Researcher: Which surface of the target, the XisI protein from Roseofilum, does this nanobody cover?

The target sequence is: MDRLENYRHIIRTVLAEHLEWSKSRDIDETIAICDEETDNYLLMSVGWNGDRRIHGILAHLRIIDGLVHLEQNNVEYFAEDLVEQGIPEEVLVPAFCSPPTREAIAIPNDLRGV

The starting nanobody is: QVQLVESGGGLVQPGGSLRLSCAASGFTFALYKMTWVRQAPGKGPEWIAVIYAEGGSDRTDSTKGRFTISRDNAKNTLYLQMTSLKPEDTALYYCAKDVGRDGEIKYRGPGTQVTVSS

The two are predicted to dock like this:
């Protein structure tokens, strides 16, 4: 109904699907953290491989000014799934890229940020 | 519309090196994982390497570490650095977007020919 609420629903759905796909590992647990109050959405890995700590962010999304910022996007099919579920590509910001790099790649599509 | 255009192929002697490029347009390149695939005459496609949006990568064991995938998101360009080339590496090499879990290739370029021969 509300455009932002639809984005939140899609983000939660995609995170849940990726969480389910990750549950087969013996050495770590994957968890999803969704905070609609700040619009922060994370997928994290937590555990131990022997003496080695497994603790990291697999994916991190933020909604800022109606755009979905991919702060971390190193999960297979993540952006593809968001677009397939209905988030327009022009709404996705590759925030994991530096500001100069983002400026260089934003120009090809309809002159974003005119 | 998704466009992928490969370049950098050619005729090279065994032991040689080549750097392939794939120029991307019509989509936000930085968002997606990208894949190099090769196909020799009369054979099915073979996945060579994949690079994720933030630069992590995986590659097939069959090339035994001789090929390195990389990307430049500012230039919308994907690369494959090939070294120690062998006659069995002779194939059409192409880049692909949205390669599915079942191996379906939804978008690919026309490819660039690599021929390794004396």

Modeller: It covers a largely acidic patch: the target's stretch from Gln72 to Tyr77, helical residues including Glu80 and Glu89, and a nonpolar area formed by Leu92, Pro94 and Phe96. Numbering is sequential along each chain, with no antibody scheme applied. The structures and outcomes are all computed, and no affinity measurement backs them.

Researcher: With the starting nanobody as our working design, what does alanine 53 to leucine do?

Modeller: Ala53, in CDR2, rests against the target's Phe96. The mutation is predicted to diminish binding. No reliable pose emerges, so I can only infer that leucine is too large here.

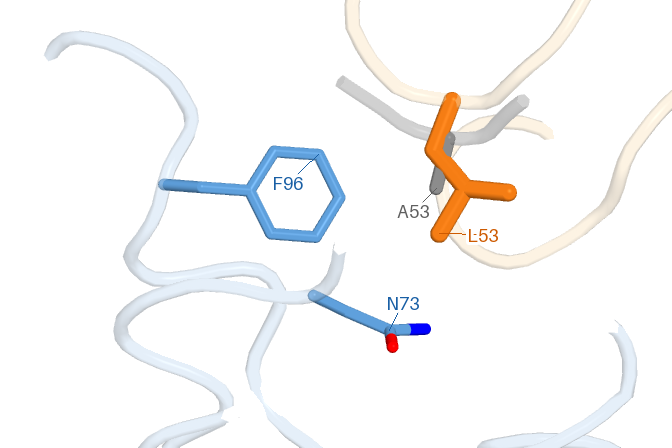
Alanine 53 to leucine, with the old side chain gray, the new one orange, and target residues Asn73 and Phe96 blue. The close-ups each come from a single predicted structure, whose polar contacts are dashed; only those that persist from model to model count as bonds in the text.

Researcher: What about leucine 31 to tyrosine, in CDR1?

Modeller: Leu31 nestles among the target's Glu89, Leu92 and Pro94, while its backbone hydrogen-bonds to Asn73. Tyrosine is predicted to be strongly deleterious. This candidate cannot be placed with confidence, perhaps because the rigid ring overfills a space that suits leucine.

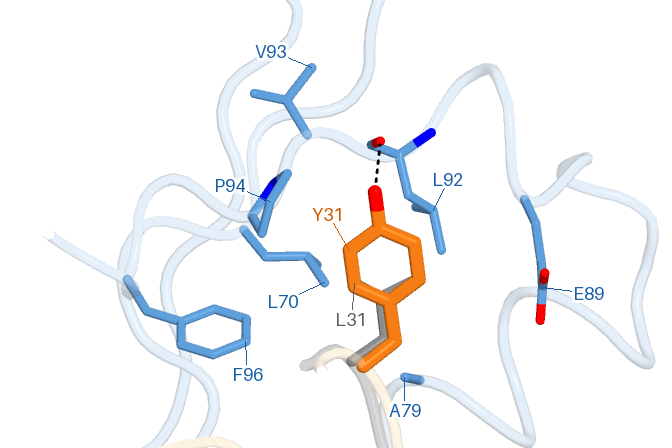
Leucine 31 to tyrosine, with target residues including Glu89, Leu92 and Pro94.

Researcher: And phenylalanine 27 to leucine, in the same loop?

Modeller: Phe27 only grazes the target's Glu89 and Asn109. The change is predicted to be neutral, so the working design stays. Leucine still brushes Glu89. The binder's Lys33 gains bonds to target Glu76 and Tyr77, while its Arg101 loses a backbone hydrogen bond to Tyr77. Position 27 seems peripheral.

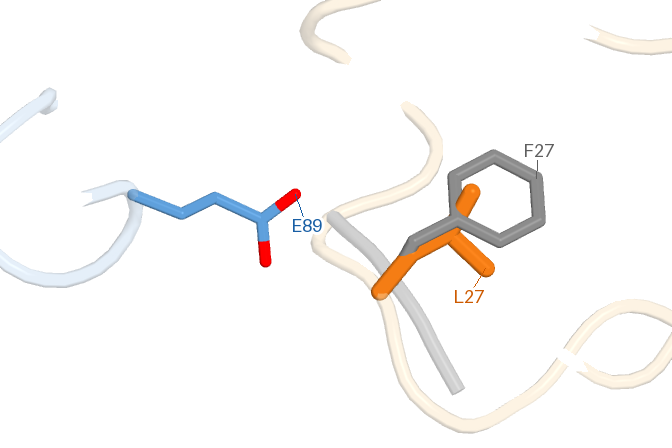
Phenylalanine 27 to leucine, near target Glu89.

Researcher: How does valine 99 to arginine fare, in CDR3?

Modeller: Val99 scarcely reaches the target's Tyr77. Predicted binding is essentially unchanged, and valine stays. Arginine makes the same faint contact, and the binder's Arg101 loses its backbone bond to Tyr77. The added charge apparently finds no acidic partner.

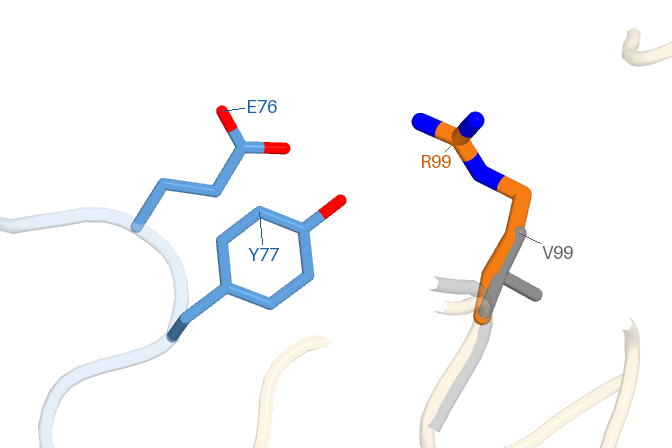
Valine 99 to arginine, near target Glu76 and Tyr77.

Researcher: What happens with tyrosine 32 to threonine?

Modeller: This CDR1 tyrosine lies against the target's Ala79, Glu80 and Glu89, hydrogen-bonding to Glu89. Threonine is predicted to diminish binding greatly. There is no trustworthy pose, but so short a side chain probably cannot span those residues.

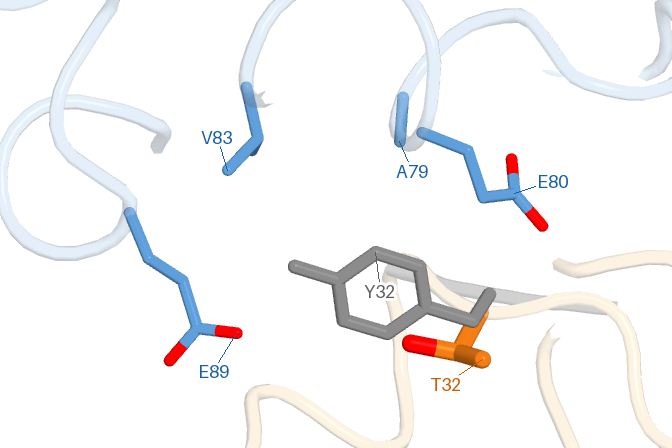
Tyrosine 32 to threonine, overlaid on the earlier pose, with target Ala79, Glu80, Val83 and Glu89.

Researcher: And serine 57 to threonine?

Modeller: Ser57, in CDR2, has no consistent contact with the target. The mutation is predicted to be neutral and is not kept. Threonine makes no lasting contact either, which likely explains the result, although the binder's Lys33 gains a salt bridge to target Glu76.

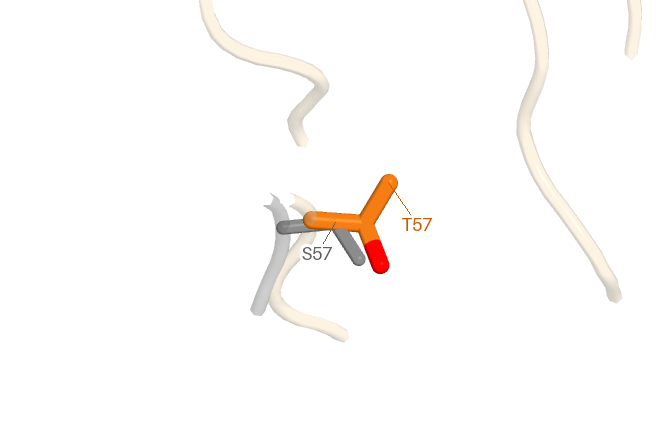
Serine 57 to threonine, with no target residue near enough to draw.

Researcher: Suppose a candidate combines phenylalanine 27 to tyrosine, lysine 33 to glutamate and glycine 100 to arginine.

Modeller: Phe27 skims the target's Glu89 and Asn109. Lys33, in CDR1, leans on target Glu76 and Tyr77, and Gly100, in CDR3, just reaches that tyrosine. Together the mutations are predicted to boost binding greatly, and all three enter the working design.

Tyr27 remains marginal. Glu33 hydrogen-bonds to the backbone of target Tyr77, and its own backbone bonds to Glu80, despite their like charges. Arg100 lies against target Tyr77 and forms a salt bridge with Glu84. Elsewhere, the binder's Tyr32, Ala74 and Asp98 gain contacts with target Val83, Arg112 and Tyr77 respectively, while its Ala30 leaves Pro94 and its Arg101 leaves Tyr77. The new bonds plausibly help, but no single mutation can take the credit.

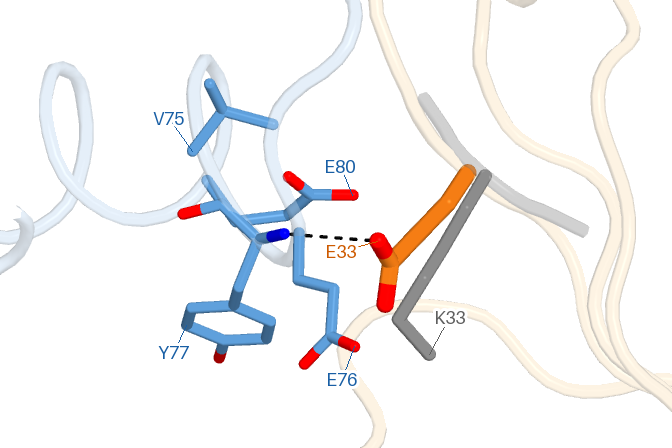
Lysine 33 to glutamate, with target Val75, Glu76, Tyr77 and Glu80.

Researcher: From there, what does glutamate 54 to leucine do?

Modeller: Glu54, in CDR2, touches the target's Gln72, Asn73, Asn74 and Phe96, and hydrogen-bonds to the Asn73 backbone. Leucine is predicted to be highly deleterious. It retains most of the packing but loses Asn74 and the hydrogen bond, suggesting that a polar link to this stretch matters.

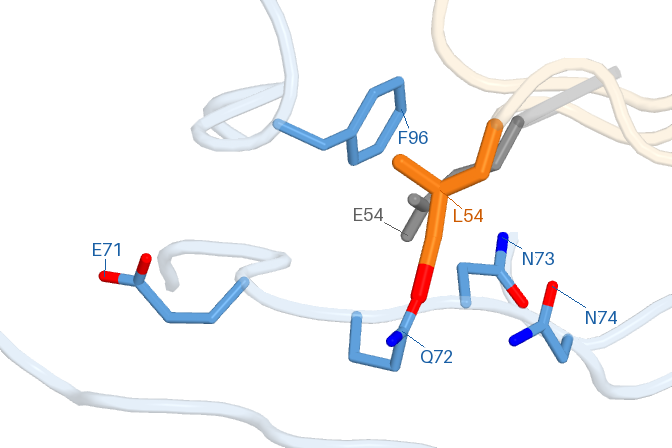
Glutamate 54 to leucine, with target residues including Gln72, Asn73, Asn74 and Phe96.

Researcher: What about tyrosine 32 to isoleucine?

Modeller: Tyr32 now touches the target's Val83 as well as Ala79, Glu80 and Glu89. This is predicted to diminish binding sharply, and no dependable pose results. As with threonine, the ring's reach and its hydrogen bond to Glu89 are probably missed.

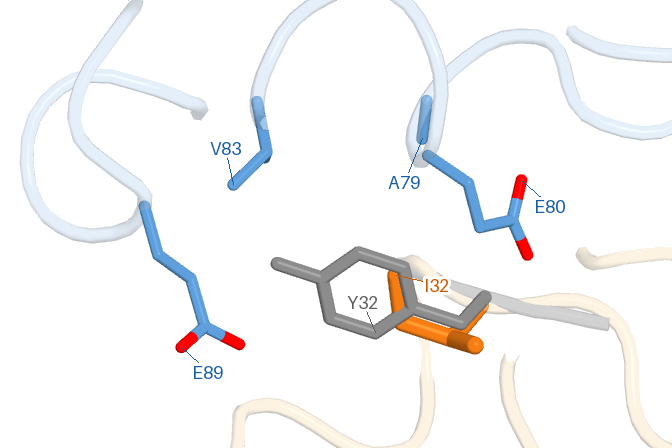
Tyrosine 32 to isoleucine, with target Ala79, Glu80, Val83 and Glu89.

Researcher: And glutamate 33 to glutamine, alanine 53 to leucine and arginine 101 to leucine together?

Modeller: Glu33 bonds to target Tyr77 and Glu80, and Ala53 meets target Asn73 and Phe96. Arg101, in CDR3, rests on the target's Trp21 and pairs with Glu76. The combination is predicted to be severely deleterious. The pose is uncertain and the causes cannot be separated, though Leu53 is already unfavorable alone in the starting design.

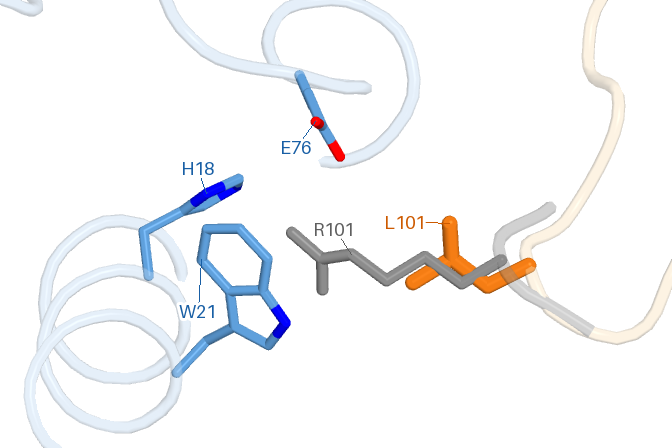
Arginine 101 to leucine, overlaid on the earlier pose, with target His18, Trp21 and Glu76.

Researcher: How about aspartate 98 to leucine?

Modeller: Asp98, in CDR3, touches the target's Tyr77 and Glu80, with its charge close to those of Glu80 and Glu84. Replacing it is predicted to diminish binding substantially. Leucine keeps only Tyr77, while the binder's Tyr32 loses target Val83 and its Glu33 loses the bond to Glu80. Aspartate may hold the loops in an arrangement worth more than the repulsion costs.

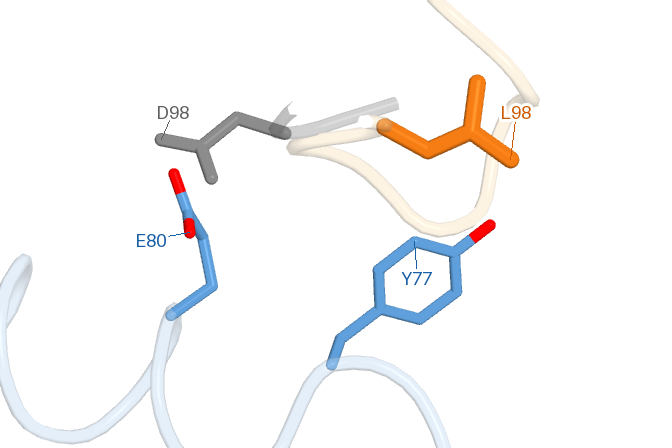
Aspartate 98 to leucine, with target Tyr77 and Glu80.

Researcher: What comes of glutamate 54 to glycine?

Modeller: Glu54 lies along target residues Gln72 to Asn74 and Phe96, bonding to the Asn73 backbone. Glycine is predicted to be beneficial and joins the working design. It bonds to Asn73 backbone to backbone. The binder's Gly55 and Gly56 gain backbone hydrogen bonds to target Asn74, and its Tyr52 settles against that residue. Removing the side chain probably lets the loop approach closely while preserving a polar link.

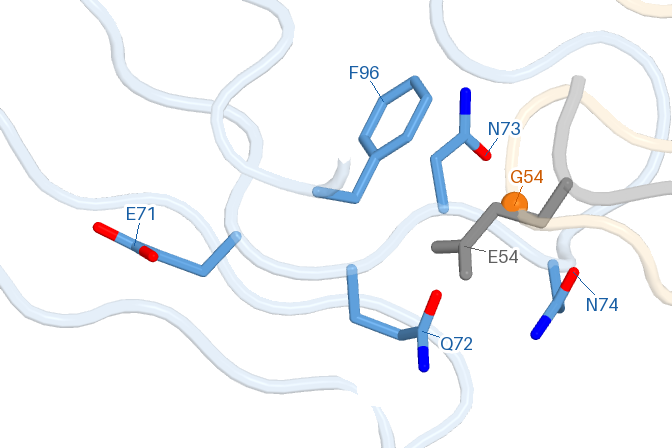
Glutamate 54 to glycine, with target residues including Gln72, Asn73, Asn74 and Phe96.

Researcher: And arginine 101 to isoleucine?

Modeller: Arg101 lies against the target's Trp21 and Glu76, forming a salt bridge with the latter. The mutation is predicted to be very deleterious. No convincing pose is found. Presumably a short, uncharged side chain cannot serve both the aromatic and the acidic partner.

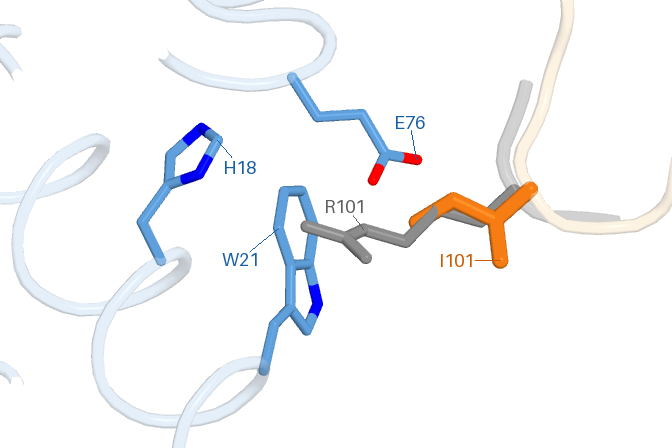
Arginine 101 to isoleucine, overlaid on the earlier pose, with target His18, Trp21 and Glu76.

Researcher: What does glycine 56 to valine do?

Modeller: Gly56, in CDR2, meets target Asn74 through a backbone hydrogen bond. Valine is predicted to boost binding and is carried forward. It keeps that bond and adds packing against Asn74. The binder's Gly54 also gains a bond to Asn74, and its Arg100 one to target Tyr77. Valine may steady the loop while covering more surface.

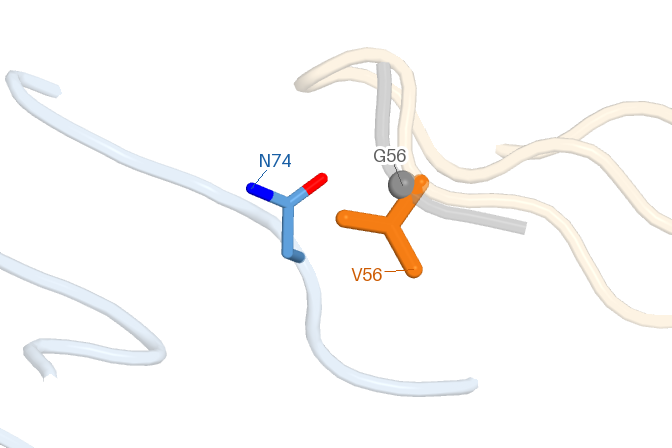
Glycine 56 to valine, beside target Asn74.

Researcher: With that in place, what about glycine 54 to tyrosine?

Modeller: The Gly54 backbone bonds to the target's Asn73 and Asn74. Tyrosine is predicted to diminish binding markedly. It contacts target Gln72 and Phe96, but both hydrogen bonds disappear, and the binder's Tyr52 leaves Asn74. As with leucine, packing seems a poor substitute for polar links here.

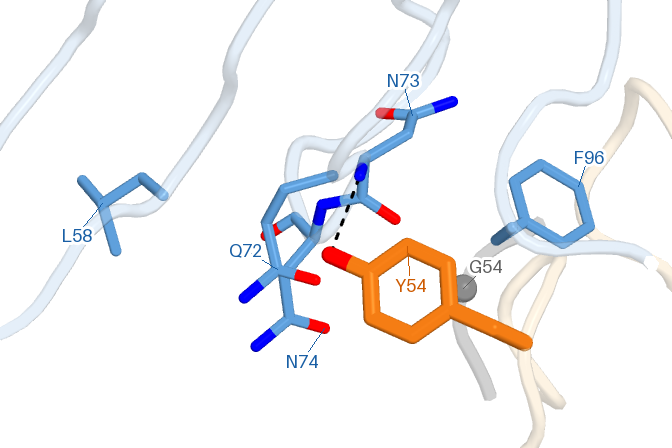
Glycine 54 to tyrosine, with target residues including Gln72, Asn73, Asn74 and Phe96.

Researcher: Consider tyrosine 27 to phenylalanine, glutamate 33 to glutamine and arginine 100 to glycine.

Modeller: Tyr27 grazes target Glu89, Glu33 bonds to target Tyr77 and Glu80, and Arg100 engages target Tyr77 and Glu84. This candidate is predicted to be strongly deleterious. Phe27 still grazes and Gln33 keeps both hydrogen bonds, but Gly100 retains only a faint touch on Tyr77. Losing arginine is a plausible cause, though it is not isolated.

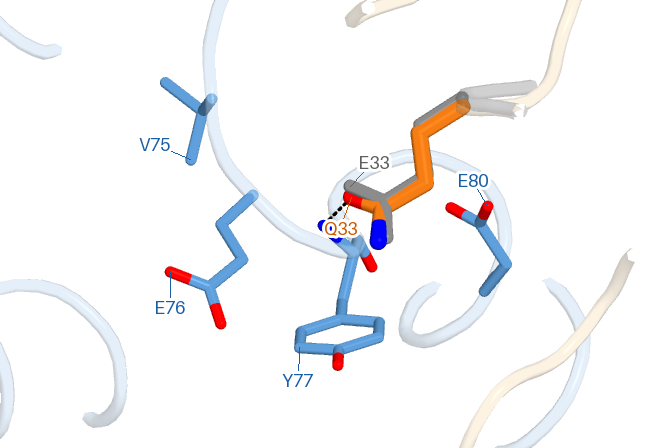
Glutamate 33 to glutamine, with target Val75, Glu76, Tyr77 and Glu80.

Researcher: And glutamate 33 to leucine alone?

Modeller: The Glu33 side chain bonds to the backbone of target Tyr77, close to the negative Glu80. Leucine is predicted to diminish binding. It rests against target Glu76 and Tyr77 and keeps its backbone bond to Glu80, but its side chain cannot hydrogen-bond. That loss appears to outweigh the relief from repulsion.

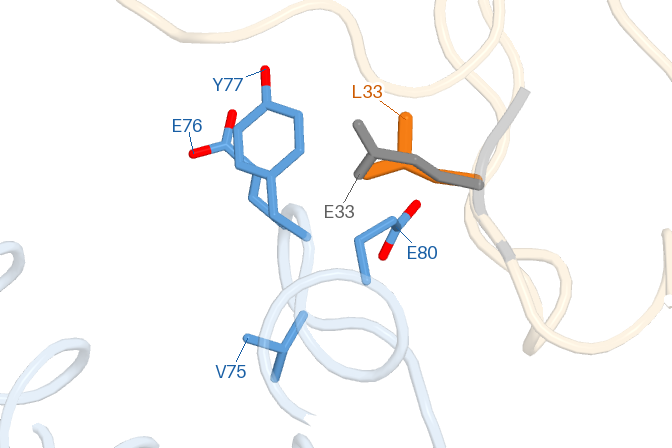
Glutamate 33 to leucine, with target Val75, Glu76, Tyr77 and Glu80.

Researcher: What of tyrosine 27 to phenylalanine, glutamate 33 to glycine and valine 56 to glycine?

Modeller: Tyr27 brushes target Glu89, Glu33 bonds to target Tyr77 and Glu80, and Val56 covers target Asn74. The set is predicted to diminish binding greatly. Phe27 still brushes Glu89 and both new glycines keep their backbone bonds, but the side-chain contacts vanish, as does the bond from binder Gly54 to Asn74. Losses in the two loops may add up.

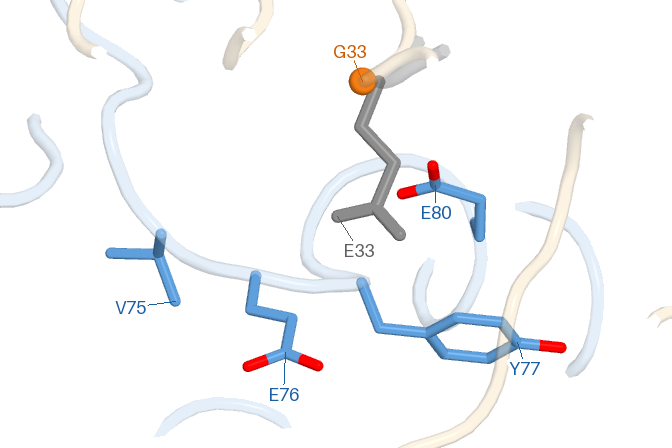
Glutamate 33 to glycine, with target Val75, Glu76, Tyr77 and Glu80.

Researcher: How do alanine 53 to asparagine, valine 99 to tyrosine and arginine 100 to valine fare together?

Modeller: Ala53 touches target Asn73 and Phe96, Val99 skims target Tyr77, and Arg100 bonds to target Tyr77 and Glu84. They are predicted to be highly deleterious. Asn53 keeps the same partners and Tyr99 hardly engages, while Val100 has no stable contact. The binder's Leu31, Tyr32 and Glu33 also lose interactions. Arginine's absence may again matter, but the other mutations could contribute.

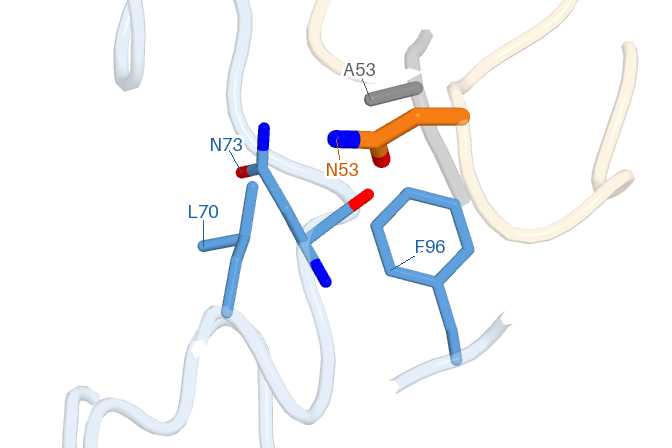
Alanine 53 to asparagine, with target Leu70, Asn73 and Phe96.

Researcher: Which design comes out best overall?

Modeller: The working design carrying Tyr27, Glu33, Gly54, Val56 and Arg100, which has a confidently modelled interface and is predicted to bind far better than the start.

Its sequence is: QVQLVESGGGLVQPGGSLRLSCAASGYTFALYEMTWVRQAPGKGPEWIAVIYAGGVSDRTDSTKGRFTISRDNAKNTLYLQMTSLKPEDTALYYCAKDVRRDGEIKYRGPGTQVTVSS

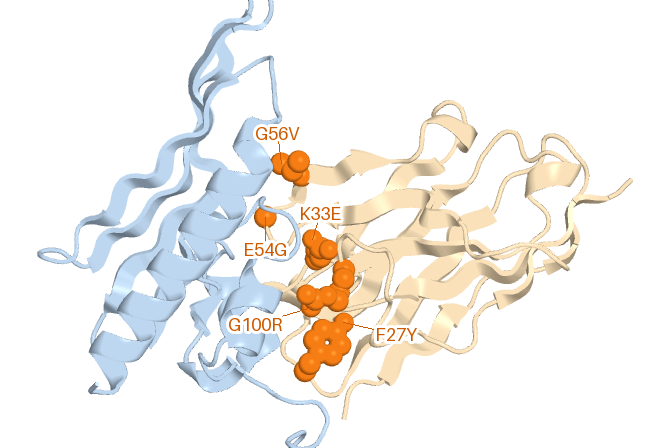
The whole final complex, with the target pale blue, the binder pale orange, and side chains that differ from the start as orange spheres.

Researcher: So what does this target want from a binder?

Modeller: In CDR1, the predictions favor leucine at 31 against target Leu92 and Pro94, tyrosine at 32 reaching target Val83 and Glu89, and a hydrogen-bond acceptor such as glutamate at 33 for the target's Tyr77 backbone. The binder's Thr28 also bonds to Glu89, though no candidate varies it.

In CDR2, they favor a close backbone approach to target Asn73 and Asn74, with small residues at 53 and 54 and valine at 56 for packing. In CDR3, they favor aspartate at 98 and arginines at 100 and 101. Each arginine meets an aromatic and an acidic target residue: Tyr77 and Glu84 for the first, Trp21 and Glu76 for the second. The evidence for Arg100 comes only from combined mutations.

The single changes at binder positions 27, 57 and 99 make little predicted difference. The predictions argue against adding bulk at 31, 53 or 54, shrinking Tyr32, or putting nonpolar side chains at 33, 98 or 101, even where that removes an apparent charge conflict.